Shaping a minibinder for a Trifolium Pol polyprotein

The target is the retrovirus-related Pol polyprotein from transposon TNT 1-94 of Trifolium, possibly just one domain of it. The site is a largely helical surface near the end of the chain.

Target sequence: MEENQGFVQPFIPKFEVYYDHWAMLMENLLRSKELWTQIEHGIVVAPANPTAEHTRLANESNIRDLKVKNYLFQAIDRTILETILERNTARDIWESMRRKYQRSTRVKRAQLQTLRREFEVLTMKDNESVEEYFARTLRHL

Starting binder: SDDDEGLTPEQKARNKRLAKKIIEAVKKAYKKVLRVKAEIIEAGGHTPELDKKLKKAKKRARRVIKYALDNYAERAWFKGLKQMLKILRAKL

Folding the sequences together gives this model.
Amino acid sequence: MEENQGFVQPFIPKFEVYYDHWAMLMENLLRSKELWTQIEHGIVVAPANPTAEHTRLANESNIRDLKVKNYLFQAIDRTILETILERNTARDIWESMRRKYQRSTRVKRAQLQTLRREFEVLTMKDNESVEEYFARTLRHL
Amino acid sequence: SDDDEGLTPEQKARNKRLAKKIIEAVKKAYKKVLRVKAEIIEAGGHTPELDKKLKKAKKRARRVIKYALDNYAERAWFKGLKQMLKILRAKL
Repeated sequence: MEENQGFVQPFIPKFEVYYDHWAMLMENLLRSKELWTQIEHGIVVAPANPTAEHTRLANESNIRDLKVKNYLFQAIDRTILETILERNTARDIWESMRRKYQRSTRVKRAQLQTLRREFEVLTMKDNESVEEYFARTLRHL
Repeated sequence: SDDDEGLTPEQKARNKRLAKKIIEAVKKAYKKVLRVKAEIIEAGGHTPELDKKLKKAKKRARRVIKYALDNYAERAWFKGLKQMLKILRAKL
């Protein structure tokens, strides 16, 4: 029950189409909160016969991991989350997203760039005559 | 071209306006096809609804192109547009 007195909530990047852009924004968010270590190195596990310090560090890592998982649960649609079988750690979720979407997003981006170029070729430029338009479009089609 | 030598300035201007109208109609119809293709890419694949939308957009573009080709193919001022329309039709 914390009061939010003048604090602006961070924008959580939503995953849509472009994995690389989403991943970059999410990494920036997690770095700004000092949470990226949970993705980069994973959760800290206490050794056998831990000291009190080992236990404290593992507990702190677990709390950070829950925070990262909460960000990821908000960023990723529920139907996508349901397809991820290993969700025990934040790193598990992150790696599943990377495997599923990194290449697919790049293919989509290239395809959309091709369509954007076709749109631009068909647009008549300012001060372009009909004859110039035909010459230009025939060259690029 | 010498093909325009017997035309009045008003007739030349009319032909240019007509060419621009044809270009805009074809461009509008073809850009709709491209927008539906983009929707399919963004959706991650085809659906029956998107396929129907794409088929409808392609049919309209072919109709607009066919009308222009049927009515103006032999006009001198249409020669460049004719080539462009044949290329666009082949891409549909």

The 92-residue binder meets the site with its first and third helices. Residues numbered above 100 below belong to the target, and all others to the binder. Every structure and effect here comes from comparing computed predictions, not from measurement. Each mutant is judged against the parent, the best design so far.

What happens on changing isoleucine 23 to glutamine, lysine 31 to leucine, methionine 84 to valine and lysine 91 to asparagine? The mutant ranks worse, and its placement on the target is uncertain. In the parent, Ile23 rests on the target's Tyr133 and Phe134, an aromatic patch that may suit polar glutamine poorly, though any of the swaps could be responsible.

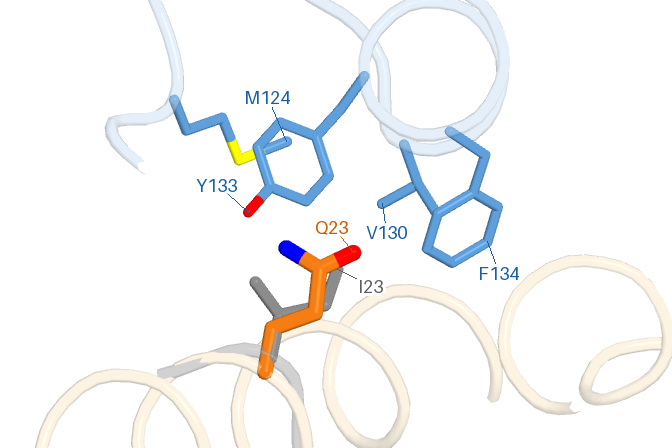
Isoleucine 23 to glutamine near the target's Tyr133 and Phe134, with old side chains gray, new ones orange and target residues blue. Dashes in these pictures mark polar contacts in a single prediction; a bond that most other predictions lack is treated as absent in the text.

How about lysine 27 to arginine with isoleucine 41 to phenylalanine? This pair underperforms in silico, again without a reliable binding geometry. Ile41 normally nestles against the target's Lys108, Gln111 and Leu112, where a rigid ring may be hard to accommodate.

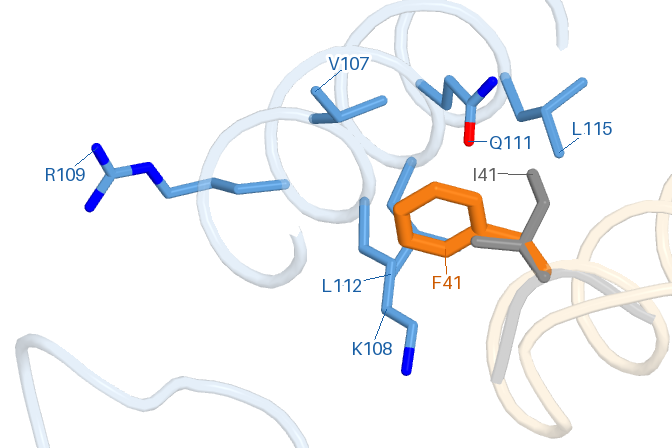
Isoleucine 41 to phenylalanine beside the target's Lys108, Gln111 and Leu112.

What follows from lysine 27 to serine and tyrosine 30 to glutamine? The mutant ranks better and becomes the parent. Both old side chains lay against the target's Leu122. Gln30 only grazes it, but Ser27 now hydrogen-bonds to its backbone, a plausible source of the gain. The binder's Lys31 and Ile41 also pick up packing on Thr123 and Leu115, respectively.

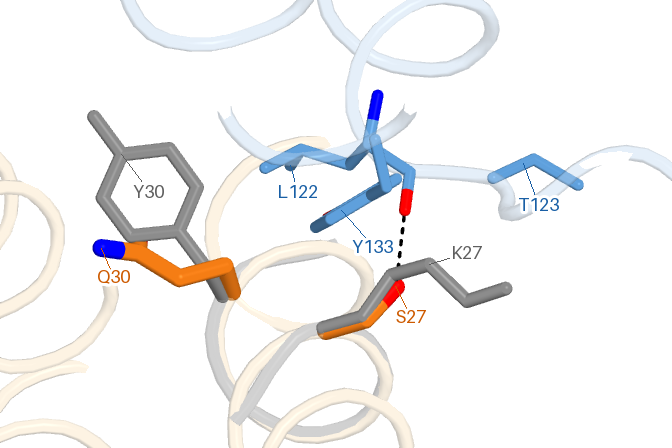
Lysine 27 to serine and tyrosine 30 to glutamine around the target's Leu122.

How do lysine 31 to arginine and isoleucine 87 to glutamine fare? They are expected to reduce affinity. Arg31 keeps the positive charge and still lies on the target's Phe119 and Leu122, but loses lysine's packing and hydrogen bond with Thr123. Polar Gln87 merely brushes Leu141, against which isoleucine sat snugly.

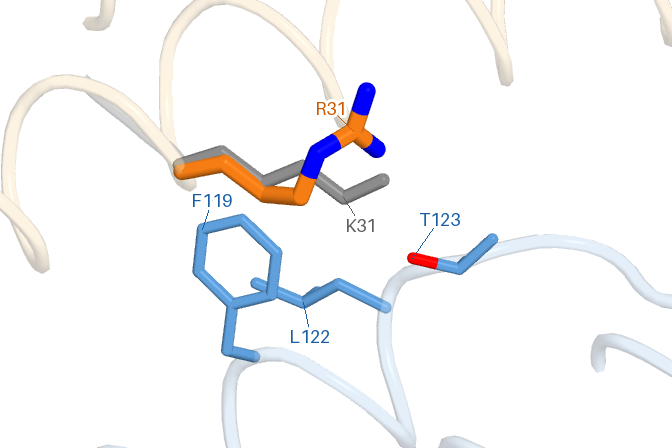
Lysine 31 to arginine near the target's Phe119, Leu122 and Thr123.

And aspartate 2 to asparagine with leucine 81 to lysine? The result ranks worse. Position 2 has no lasting contact either way, whereas Lys81 gives up leucine's hold on the target's Phe134. The binder's Met84 also shifts from Tyr133 and Thr137 to Phe134, suggesting that the charge unsettles this hydrophobic cluster.

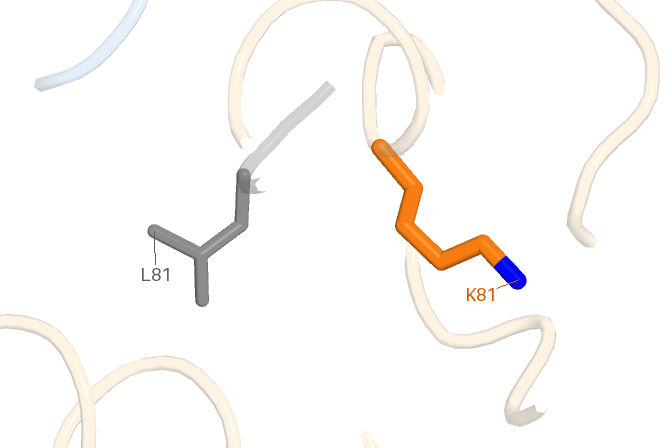
Leucine 81 to lysine, with no target residue near enough to draw.

What comes of leucine 34 to lysine and lysine 91 to glutamine? The mutant ranks far worse, with no dependable placement. Leu34 had packed on the target's Glu118 and Phe119, and Lys91 on Leu141. Although a lysine could in principle pair with Glu118, the outcome suggests that nonpolar packing matters more here.

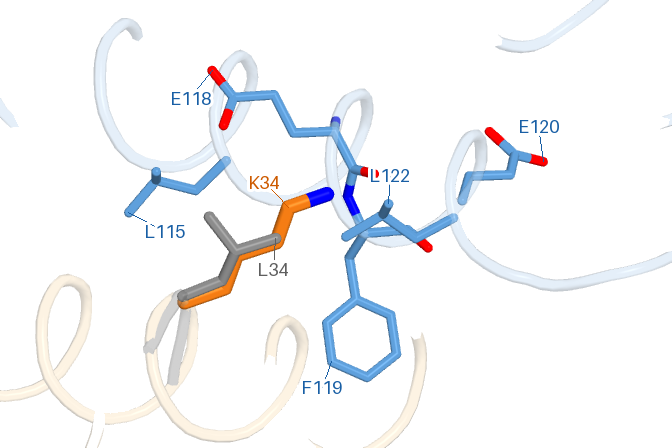
Leucine 34 to lysine beside the target's Glu118 and Phe119.

What is the effect of lysine 31 to phenylalanine plus arginine 35 to isoleucine? They underperform in silico. Phe31 covers the target's Phe119, Leu122 and Thr123 as lysine did, but its ring cannot supply the hydrogen bond to Thr123. Ile35 loses arginine's faint touch on Phe119.

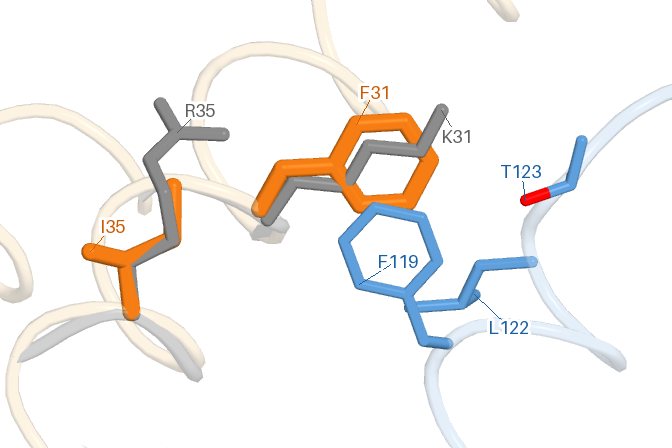
Lysine 31 to phenylalanine and arginine 35 to isoleucine near the target's Phe119 and Thr123.

Where do lysine 37 to arginine and isoleucine 41 to leucine lead? Predicted affinity falls. Arg37 preserves the contact with the target's Leu115, while Leu41 keeps Gln111 and Leu112 but lets go of Lys108 and Leu115. Leucine is the same size as isoleucine, so the position of the branch may matter.

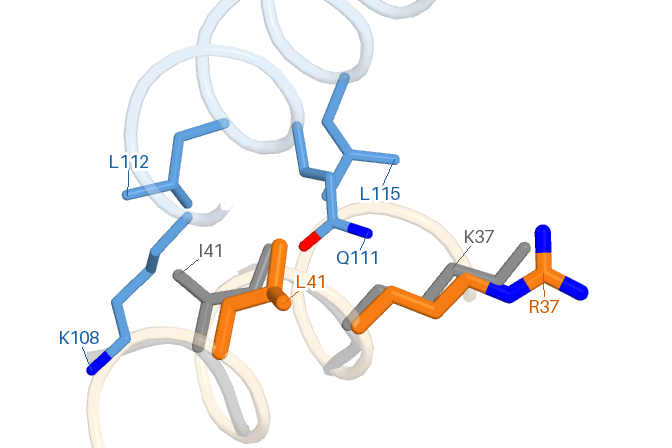
Lysine 37 to arginine and isoleucine 41 to leucine by the target's Lys108, Leu112 and Leu115.

What about methionine 84 to phenylalanine and isoleucine 87 to phenylalanine? This mutant outperforms the parent in silico and replaces it. Phe84 retains the target's Tyr133 and Thr137 and trades Leu138 for Phe134, while Phe87 spans both Leu138 and Leu141. Broad rings probably cover this hydrophobic surface better, even though the binder's Leu88 loses touch with Leu141.

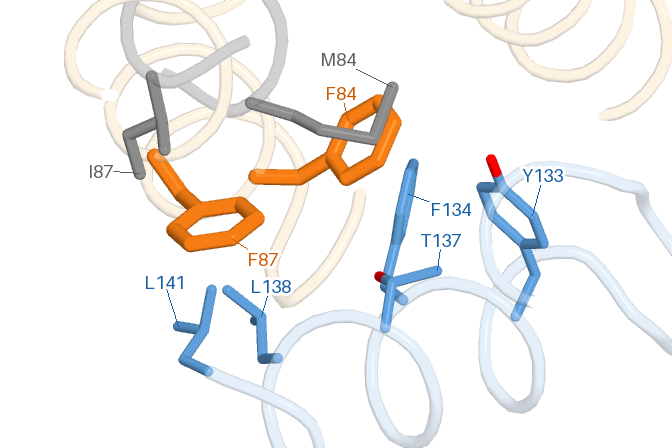
Methionine 84 and isoleucine 87 to phenylalanine against the target's Tyr133, Phe134, Leu138 and Leu141.

What if lysine 31 to phenylalanine is combined with leucine 34 to arginine, alanine 38 to lysine and isoleucine 41 to lysine? The combination ranks far worse, and no trustworthy complex emerges. Three long, charged side chains replace nonpolar ones facing the target's Leu112, Leu115 and Phe119, where burying charge is likely costly.

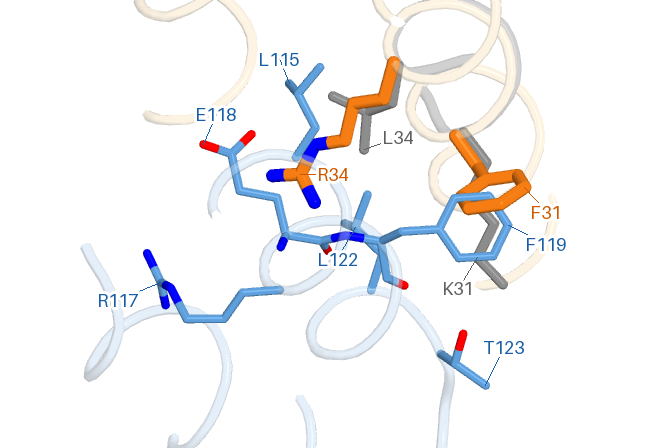
Lysine 31 to phenylalanine and leucine 34 to arginine near the target's Glu118, Phe119 and Leu122.

How does the binder respond to lysine 31 to tyrosine and lysine 79 to arginine? A large reduction in affinity is expected. Yet Tyr31 still packs on the target's Phe119 and Leu122 and hydrogen-bonds to Thr123, now including its backbone, while position 79 stays clear of the target. The contacts do not explain the drop, but they show that a hydrogen bond here is no guarantee.

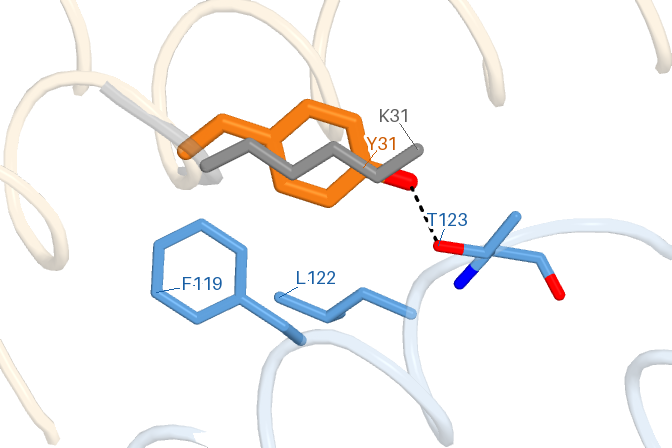
Lysine 31 to tyrosine beside the target's Phe119, Leu122 and Thr123.

What results from lysine 20 to phenylalanine, arginine 35 to glutamine, glutamate 42 to glutamine and phenylalanine 87 to tyrosine? The mutant ranks worse. The first three positions keep their partners, but Tyr87 holds only the target's Leu141 and loses Leu138. Its hydroxyl may be a poor match for the two leucines.

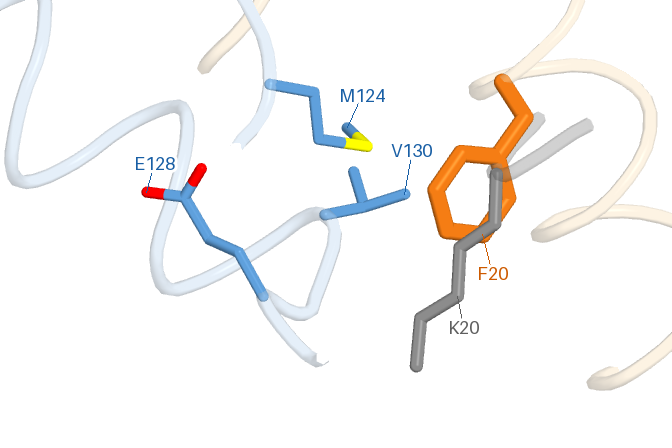
Lysine 20 to phenylalanine near the target's Met124 and Val130.

How do alanine 19 to glutamate, glutamine 30 to tyrosine, isoleucine 41 to valine and phenylalanine 78 to tyrosine work together? They are expected to enhance affinity, and all carry forward. Glu19, the restored Tyr30 and the smaller Val41 keep their predecessors' partners, and Tyr78 makes no stable contact. Elsewhere, the binder's Lys91 gains a hydrogen bond to the backbone of the target's Leu141, while Lys20 loses Met124. No single swap can be credited.

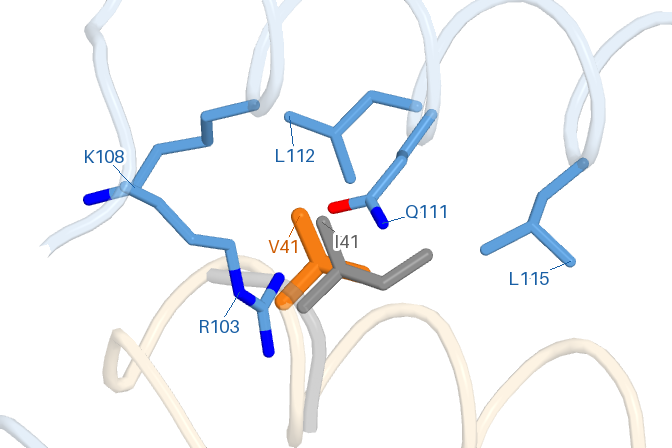
Isoleucine 41 to valine among the target's Lys108, Gln111 and Leu112.

What do lysine 20 to glutamate and phenylalanine 84 to tryptophan do? The mutant ranks about level with the parent, which stays. Glu20 drops lysine's contact with the target's Val130, while Trp84 remains on Tyr133 and Phe134 and turns packing on Thr137 into a hydrogen bond. The effects may cancel, or both may be small.

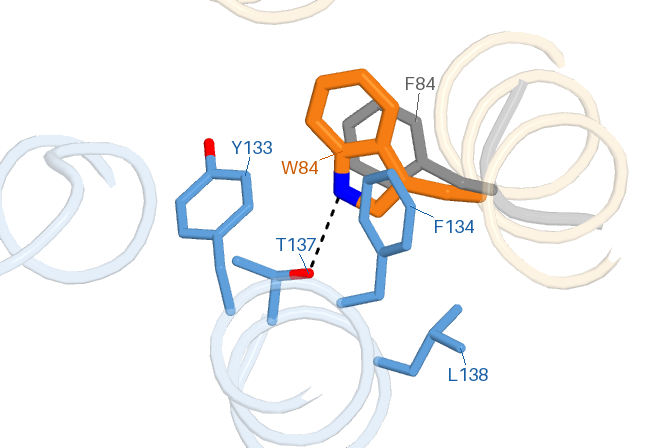
Phenylalanine 84 to tryptophan against the target's Tyr133, Phe134 and Thr137.

And lysine 31 to glutamate with leucine 34 to valine? These underperform in silico by a wide margin. Glu31 reverses the charge and loses the hydrogen bond to the target's Thr123, and the shorter Val34 leaves Glu118 and Phe119 for Leu115. The hydrogen bonds from Ser27 and Lys91 to the target's backbone vanish too, suggesting a wider disturbance.

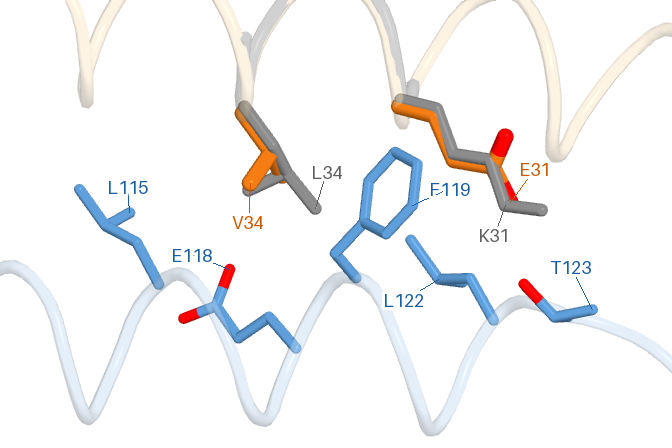
Lysine 31 to glutamate and leucine 34 to valine near the target's Leu115, Phe119 and Thr123.

What happens with lysine 31 to arginine, lysine 37 to phenylalanine, glutamate 42 to aspartate and phenylalanine 84 to tyrosine? The mutant ranks far worse and cannot be placed with confidence. All four positions touch the target in the parent, from Leu112 to Thr137, so the cause cannot be pinned on one.

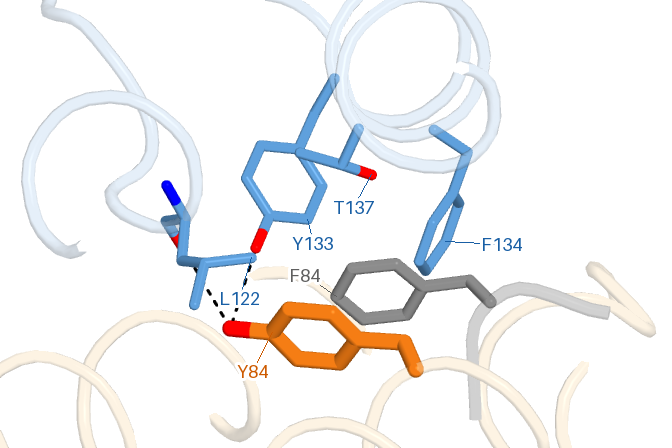
Phenylalanine 84 to tyrosine near the target's Tyr133, Phe134 and Thr137.

The best design differs from the start by carrying Glu19, Ser27, Val41, Tyr78, Phe84 and Phe87. It ranks far better, and its interface is predicted with confidence.

Final binder: SDDDEGLTPEQKARNKRLEKKIIEAVSKAYKKVLRVKAEIVEAGGHTPELDKKLKKAKKRARRVIKYALDNYAERAWYKGLKQFLKFLRAKL

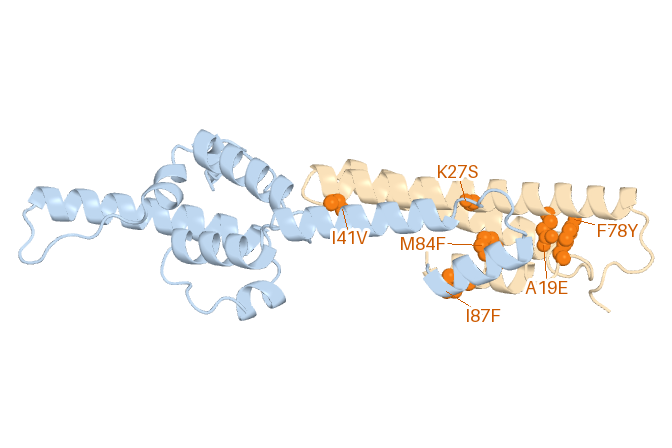
The final complex, with the target pale blue, the binder pale orange and side chains changed from the start as orange spheres.

The predictions favor a hydrophobic core with a few well-placed hydrogen bonds, although swaps made in groups leave each preference an inference. The binder's Ile23, Leu81 and Phe84 cover the target's Tyr133 and Phe134 patch, with tryptophan apparently tolerated at 84, and Phe87 bridges Leu138 and Leu141. Along the first helix, Leu34 suits Phe119, and valine or isoleucine at 41 suits the surface around Leu112. Ser27 and Lys91 bond to the target's backbone, and Lys31 combines packing with a bond to Thr123.

The predictions argue against replacing Lys31, since every mutant that does so ranks worse. They also disfavor positive charge at binder positions 34, 41 and 81, a ring or leucine at 41, and polar groups at 23 and 87.